# A nanobody against the small subunit of nitrite reductase

Let's begin with the starting design, a nanobody that lays its CDR3 loop along a strand of its target, the small subunit of an actinomycete nitrite reductase (NADH).

The target: MITITEPVAARTWIPVCRLDDLEPGWGEAALIIDDHGAPAQVALFRLDDDNVYATSNTDPHTGAEVMARGIVGSRGDAPTVASPLHKEIYDLRTGAGLTDPELALRSYPVRLTDGTVELGLD

The starting design: EVQLLESGGGEVQPGGSLRLSCAASGFAVSTSLMSWYRQAPGKQREWVSTITAGGTTYYAESVKGRFTISRDNAKNTLYLQMSSLRAEDTAVYYCAKNKILIISLGRVTPIDTYWGQGTLVTVKP

Predicted complex (target, then binder):
Amino acid sequence: MITITEPVAARTWIPVCRLDDLEPGWGEAALIIDDHGAPAQVALFRLDDDNVYATSNTDPHTGAEVMARGIVGSRGDAPTVASPLHKEIYDLRTGAGLTDPELALRSYPVRLTDGTVELGLD
Amino acid sequence: EVQLLESGGGEVQPGGSLRLSCAASGFAVSTSLMSWYRQAPGKQREWVSTITAGGTTYYAESVKGRFTISRDNAKNTLYLQMSSLRAEDTAVYYCAKNKILIISLGRVTPIDTYWGQGTLVTVKP
């Protein structure tokens, strides 16, 4: 058995919205401000069911805060979002660029607790 | 121990101005996420304004252009300069230290917040 010897930083889970606040197939932006850093804009995407994904709202190609307006779709088993500006497509689970592998979209952990969408911050 | 003490409230005519102060102790305002909230009689507490540790400011739409949040780091004090006051601005105003602030879907959600005792602002009809 391989034991990871480095401590894992404690993850802070914050409530962002209710699941019912998100339209299936659409994205919504959230602005998160903490006491240690610059504000972050996060895009939340809800698929057909209880699957919610979170990414940076920053389009990696342009730097514009627009990913929440992206088009949700799929490629095979991978849920995807396409940039509204340049049509670059990203895997929602990993943030990997699927149309340009040099680009990546930051992803965030998400969980559901009693119908509340929670975002994981490190 | 975190302590927040608001002052500067009072009665004012419509169109008038007031400056609220919040003296902080037990932490540094300069490195904190600081906010003002208000609560009118019979209403829920609502967010008014926030200043980040980096000095970026945010305002509720209802006060934008009329209120200015600022701080004096040497005095460890948060301010709210209010101008063009209206009757609907009548409320108890609270200073707050937030750990996290979330702005989403027209809502502002404070997390792990310390509150002051409040200072009353009355704008006469």
């Amino acid at each position: 058995m391989i034991t990871i010897t480095e401590p894992v930083a404690a993850r802070t889970w914050i409530p962002v919205c209710r699941l019912d606040d998100l339209e299936p197939g659409w994205g919504e932006a959230a602005l998160i401000i903490d006491d240690h850093g610059a504000p972050a804009q996060v895009a939340l995407f809800r698929l057909d069911d209880d699957n919610v994904y979170a990414t940076s709202n920053t389009d990696p190609h342009t730097g514009a805060e627009v990913m929440a307006r992206g088009i949700v779709g799929s490629r095979g088993d991978a849920p995807t979002v396409a940039s509204p500006l340049h049509k670059e497509i990203y895997d929602l689970r990993t943030g990997a660029g699927l149309t340009d592998p040099e680009l990546a979209l930051r992803s965030y952990p998400v969980r559901l607790t009693d119908g509340t969408v929670e975002l994981g911050l490190d | 121990e975190v302590q927040l003490l608001e002052s500067g409230g009072g009665e004012v005519q419509p169109g008038g101005s007031l400056r609220l102060s919040c003296a902080a102790s037990g932490f540094a305002v300069s490195t904190s996420l600081m906010s003002w909230y208000r609560q009118a009689p019979g209403k829920q507490r609502e967010w008014v304004s926030t200043i980040t540790a980096g000095g970026t400011t945010y305002y509720a739409e209802s006060v934008k252009g009329r209120f200015t949040i600022s701080r004096d780091n040497a005095k460890n004090t948060l301010y709210l300069q209010m101008s063009s006051l209206r009757a609907e601005d009548t409320a108890v105003y609270y200073c707050a230290k937030n750990k996290i602030l979330i702005i989403s879907l027209g809502r502002v959600t404070p997390i792990d917040t310390y509150w002051g005792q409040g200072t009353l602002v009355t704008v006469k009809p």

All structures here are predictions, and each outcome comes from comparing computed interfaces, with nothing measured. Numbering runs sequentially along each chain, without an antibody scheme.

Binder residues Lys99, Leu101 and Ile103 form backbone hydrogen bonds with target Asp35, Ile33 and Leu31, respectively. Around them, CDR3 side chains cover a largely hydrophobic surface, and binder Arg107 makes a salt bridge with target Asp21. Leu33 of CDR1 and Tyr58 of CDR2 lean in alongside. Each trial makes a change to the best binder so far, which we'll call the incumbent.

## The CDR2 flank and the start of CDR3

Trial 1 puts aspartate in place of Tyr58. This variant is predicted to be a weaker binder than the incumbent. The tyrosine rests against target Leu31, Ile33 and Pro39, whereas the variant cannot be placed reliably. A short, charged side chain is probably a poor partner for that nonpolar patch.

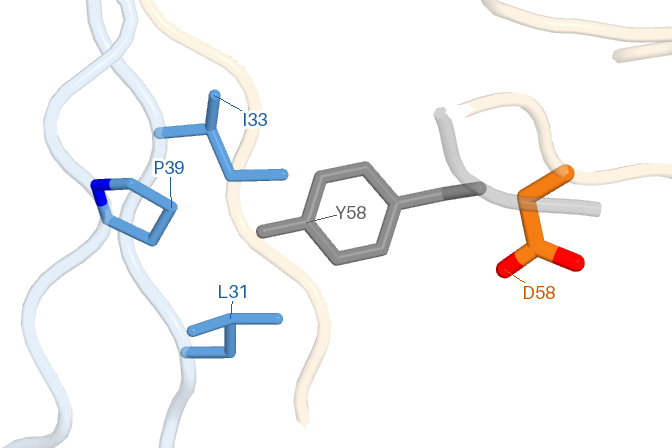
Aspartate in place of Tyr58 near target Leu31, Ile33 and Pro39, with the old side chain gray, the new one orange and target residues blue. Throughout, dashed lines are the polar contacts of just the one model drawn; the description keeps to bonds found in a majority of the models.

In trial 2, the sequence containing asparagine in place of Lys97 is predicted to bind far more loosely. The lysine has no consistent contact with the target, yet without it no dependable arrangement emerges. The contacts don't explain this; perhaps the lysine supports the shape of CDR3.

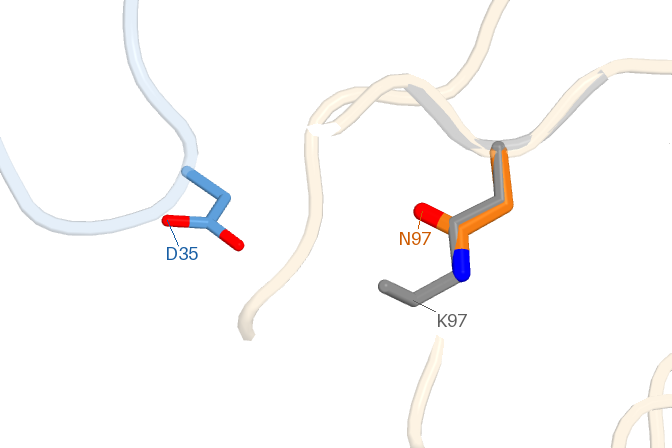
Asparagine in place of Lys97, overlaid on the earlier pose, with target Asp35.

Trial 3 puts alanine in place of Lys99, and we would expect this variant to bind more weakly than the incumbent. The lysine's backbone bonds to target Asp35. Alanine could offer the same bond, yet the binder's placement becomes uncertain, suggesting that a positive side chain near that aspartate matters too.

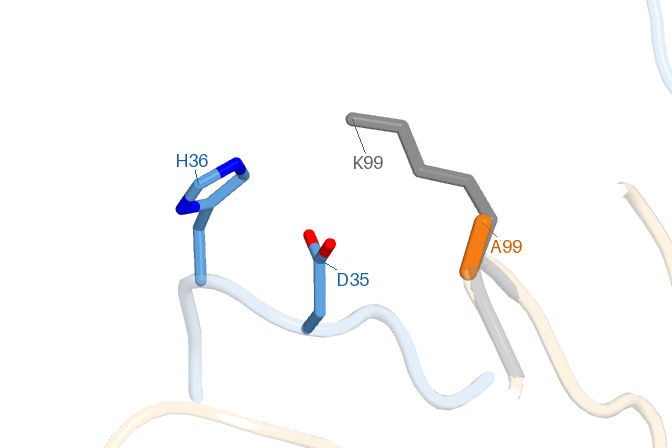
Alanine in place of Lys99, overlaid on the earlier pose, with target Asp35 and His36.

With proline in place of Lys99, in trial 4, computed binding comes out much weaker. No convincing complex forms. Proline removes the charge, lacks an amide hydrogen and restricts the backbone, so it plausibly disrupts the pairing with target Asp35 as well.

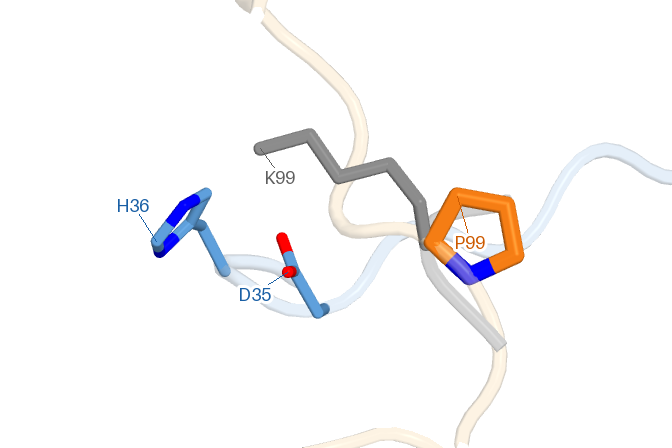
Proline in place of Lys99, overlaid on the earlier pose, with target Asp35 and His36.

## The middle of the CDR3 strand

Trial 5 brings tyrosine in place of Ile102, giving a far weaker predicted binder. The isoleucine nestles against target Ile14 and Val16; with tyrosine, the binder finds no reliable position. My reading is that a large ring with a polar tip fits poorly among those aliphatic side chains.

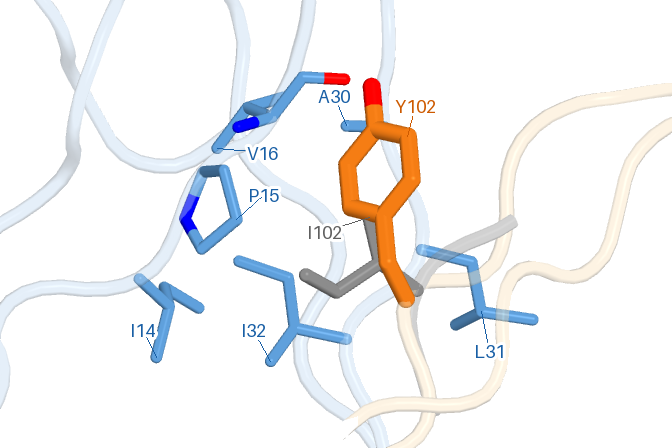
Tyrosine in place of Ile102, overlaid on the earlier pose, with target residues including Ile14, Val16 and Ile32.

Next door, in trial 6, the sequence with methionine in place of Ile103 is predicted to bind more tightly. Methionine keeps both the backbone bond and the packing with target Leu31, and also reaches target Ile33. Its longer, flexible chain seems to cover the strand better, even though binder Tyr58 loses touch with target Pro39. We carry Met103 forward.

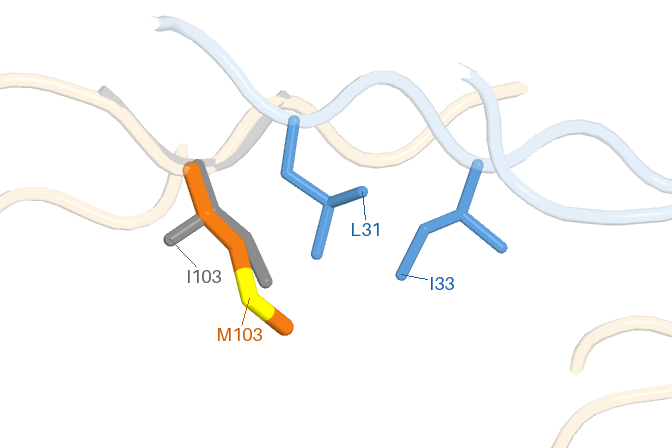
Methionine in place of Ile103, with target Leu31 and Ile33.

Trial 7 puts tryptophan in place of Ile102. We would expect it to bind much more weakly than our new incumbent. The fit against target Ile14 and Val16 gives way to an uncertain placement. Taken with tyrosine, this suggests that the site has little room for aromatic bulk.

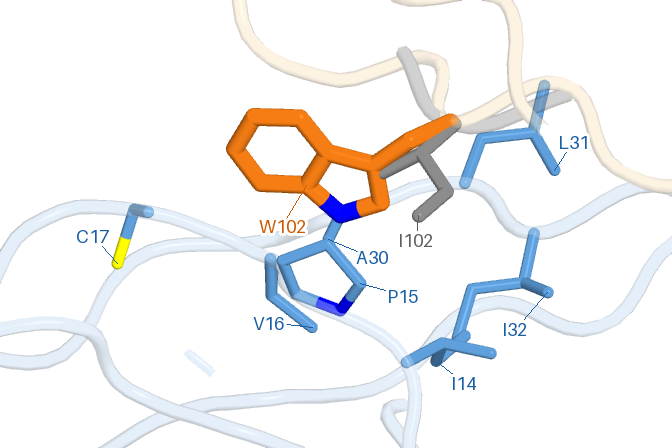
Tryptophan in place of Ile102, overlaid on the earlier pose, with target residues including Ile14, Val16 and Ala30.

## CDR2 beside target Ile33

With methionine in place of Tyr58, in trial 8, modelled binding comes out about equal to the incumbent's. Tyrosine here touches target Leu31 and Ile33, while methionine retains only Ile33. Recalling aspartate at this position, we can infer that nonpolar surface matters more than the ring itself. Tyr58 stays.

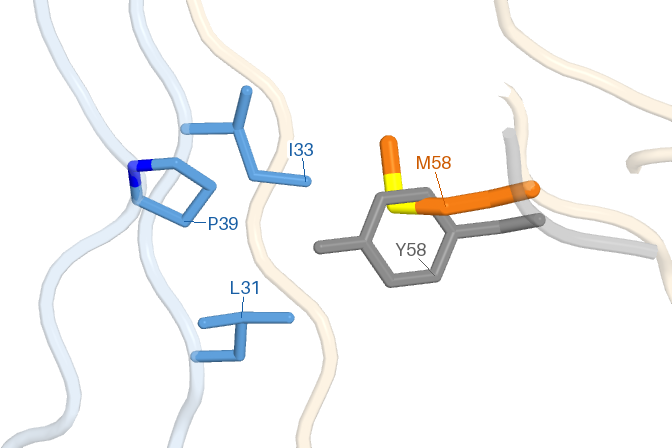
Methionine in place of Tyr58, with target Leu31, Ile33 and Pro39.

Trial 9 has aspartate in place of Thr52, and this variant is predicted to be a stronger binder. Threonine only grazes target Ile33; aspartate brushes both that residue and target Pro39. Such faint contacts between a charged group and nonpolar neighbours don't explain the gain. Asp52 joins Met103 in the incumbent.

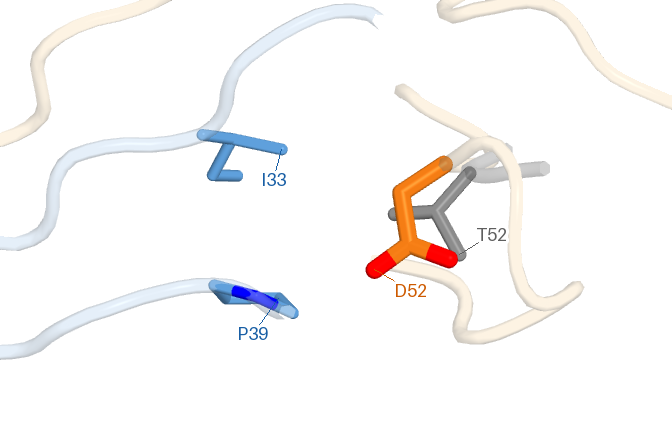
Aspartate in place of Thr52, with target Ile33 and Pro39.

## The target's aspartates and the paired strand

In trial 10, the sequence containing tryptophan in place of Arg107 is predicted to bind far more loosely. Arginine pairs with target Asp21, which sits in a helix. Tryptophan finds no lasting partner, and the binder docks differently. That salt bridge probably helps anchor the loop in a way a neutral ring cannot.

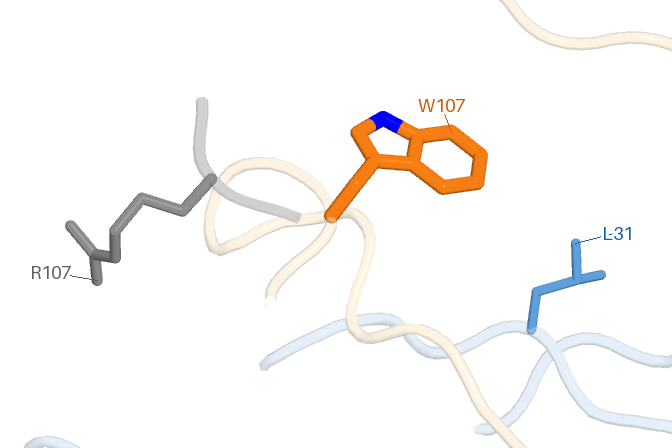
Tryptophan in place of Arg107, with the old binder overlaid on the new pose and target Leu31 drawn.

Trial 11 puts aspartate in place of Lys99, and we would expect much weaker binding than the incumbent's. The backbone bond to target Asp35 survives, but negative charge now sits beside negative charge. Repulsion, together with the loss of lysine's positive charge, is the likely cost.

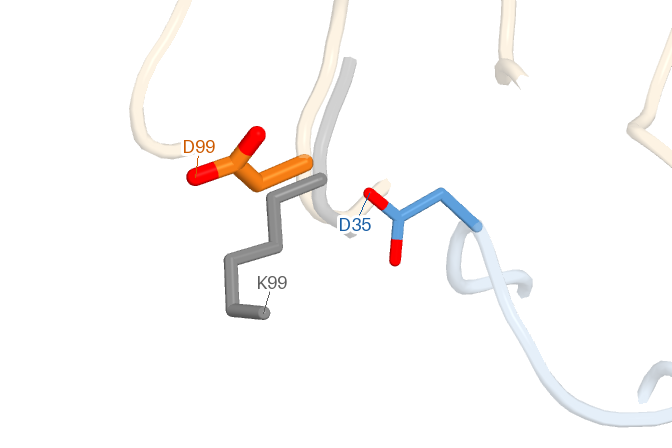
Aspartate in place of Lys99, with target Asp35.

With glutamine in place of Leu101, in trial 12, computed binding comes out far weaker. Leucine both bonds to the backbone of target Ile33 and lies against that residue. The glutamine variant has no well-defined docking, presumably because a polar amide makes poor cover for a hydrophobic neighbour.

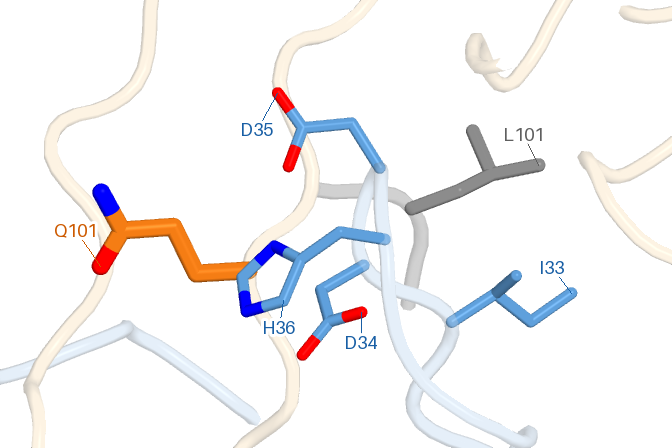
Glutamine in place of Leu101, overlaid on the earlier pose, with target Ile33 through His36.

Trial 13 puts aspartate in place of Leu101, giving a much weaker predicted binder. Where leucine holds target Ile33, we again have no trustworthy arrangement to inspect. Stripping water from a carboxylate is costly, and an isoleucine would offer little in return.

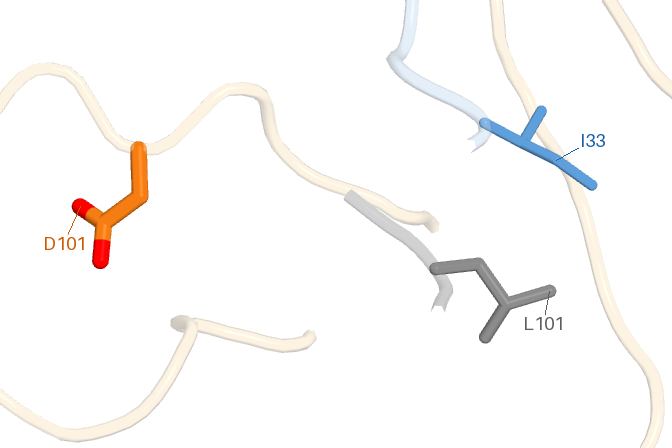
Aspartate in place of Leu101, overlaid on the earlier pose, with target Ile33.

Trial 14 moves to CDR1, with lysine in place of Leu33. This sequence is predicted to bind far more loosely. The binder's leucine lies across target Ile33, Asp34 and Asp35, and lysine leaves the complex unresolved. You might think those acids would welcome a positive charge, but the spot appears to need leucine's nonpolar shape.

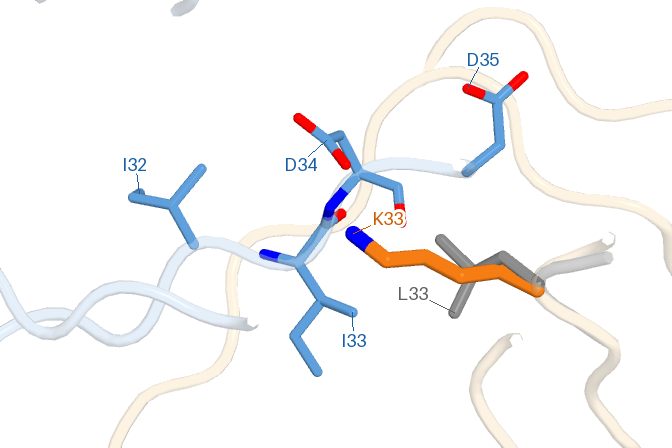
Lysine in place of binder Leu33, overlaid on the earlier pose, with target Ile32 through Asp35.

Trial 15 has valine in place of Leu101, which we would expect to bind more weakly than the incumbent. The binder shifts, and this position now bonds to the backbone of target Leu31, giving up its contacts with target Ile33. Hydrophobicity alone seems insufficient: leucine's reach may help keep the strands aligned.

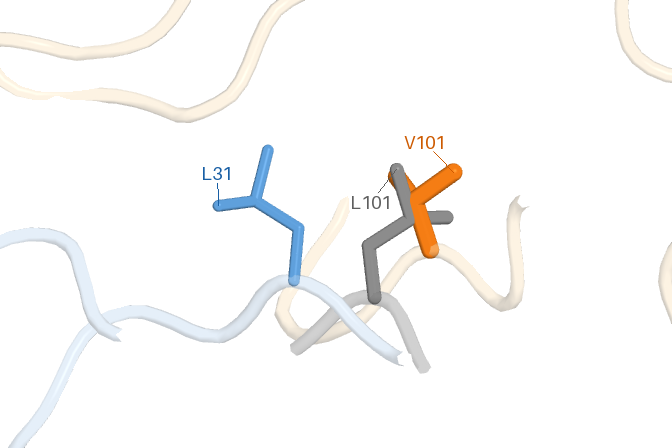
Valine in place of Leu101, with the old binder overlaid on the new pose and target Leu31 drawn.

With leucine in place of Lys99, in trial 16, modelled binding comes out much weaker. The backbone bond to target Asp35 remains, but binder Leu33 loses its contact with that aspartate. Every replacement tried for Lys99 removes the positive charge and ranks lower, which points to charge as part of its contribution.

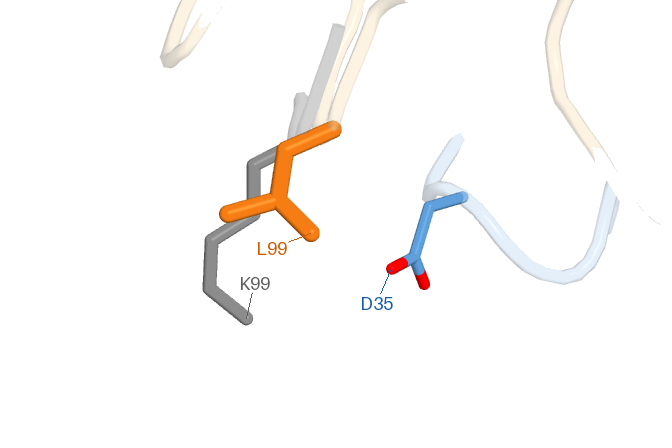
Leucine in place of Lys99, with target Asp35.

## The surface around target Ala30

Trial 17 puts isoleucine in place of Ser104 in CDR3. This variant is predicted to be a far stronger binder than the incumbent. Serine meets only target Ala30, whereas isoleucine also reaches target Val16, Cys17 and Glu28. The larger, nonpolar side chain probably fills space that serine leaves open over these strands. We carry Ile104 forward.

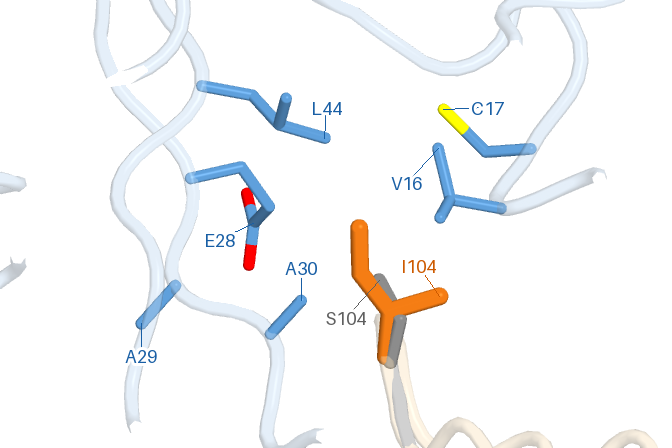
Isoleucine in place of Ser104, with target residues including Val16, Cys17, Glu28 and Ala30.

In trial 18, the sequence containing leucine in place of Ile104 is predicted to bind with essentially unchanged tightness. Leucine keeps the contacts with target Val16, Cys17 and Ala30 but lets go of Glu28. Aliphatic bulk apparently matters more here than where the chain branches. Ile104 stays.

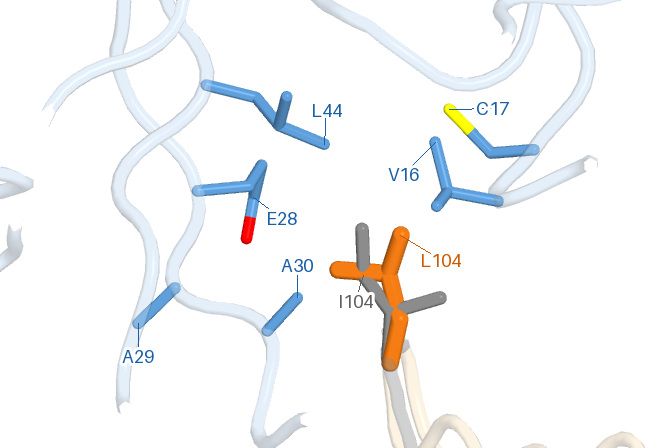
Leucine in place of Ile104, with target residues including Val16, Cys17, Glu28 and Ala30.

## The interface as a whole

The best design of the series has aspartate in place of Thr52, methionine in place of Ile103 and isoleucine in place of Ser104. Its predicted binding is far stronger than the starting design's, and its interface is modelled with confidence.

Its sequence: EVQLLESGGGEVQPGGSLRLSCAASGFAVSTSLMSWYRQAPGKQREWVSTIDAGGTTYYAESVKGRFTISRDNAKNTLYLQMSSLRAEDTAVYYCAKNKILIMILGRVTPIDTYWGQGTLVTVKP

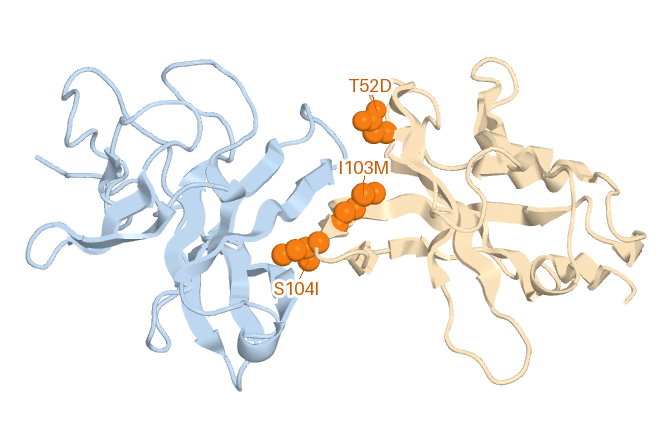
The final complex, with the target pale blue, the binder pale orange and side chains that differ from the start as orange spheres.

So what does this target want? The predictions favor a CDR3 that pairs backbone to backbone, with binder positions 99, 101 and 103 facing target Asp35, Ile33 and Leu31. They favor nonpolar side chains of particular sizes along that binder stretch: leucine at 101, isoleucine at 102 against target Ile14, Val16 and Ile32, methionine at 103 across target Leu31 and Ile33, and isoleucine or leucine at 104 over target Val16, Cys17 and Ala30. Binder Ile100, Leu105 and Ile111 add contacts, though no trial varies them.

At either end, the predictions favor positive charge: in the final model, binder Lys99 and Arg107 form salt bridges with target Asp35 and Asp21, respectively. On the binder's flank, they favor leucine at 33 and accept tyrosine or methionine at 58. They also prefer binder Lys97 and Asp52, for reasons the contacts leave open.

And what should the binder avoid? The predictions argue against aromatic bulk at 102, polar or shorter side chains at 101, a small polar residue at 104, lysine at 33, aspartate at 58, and giving up the positive charge at 99 or 107.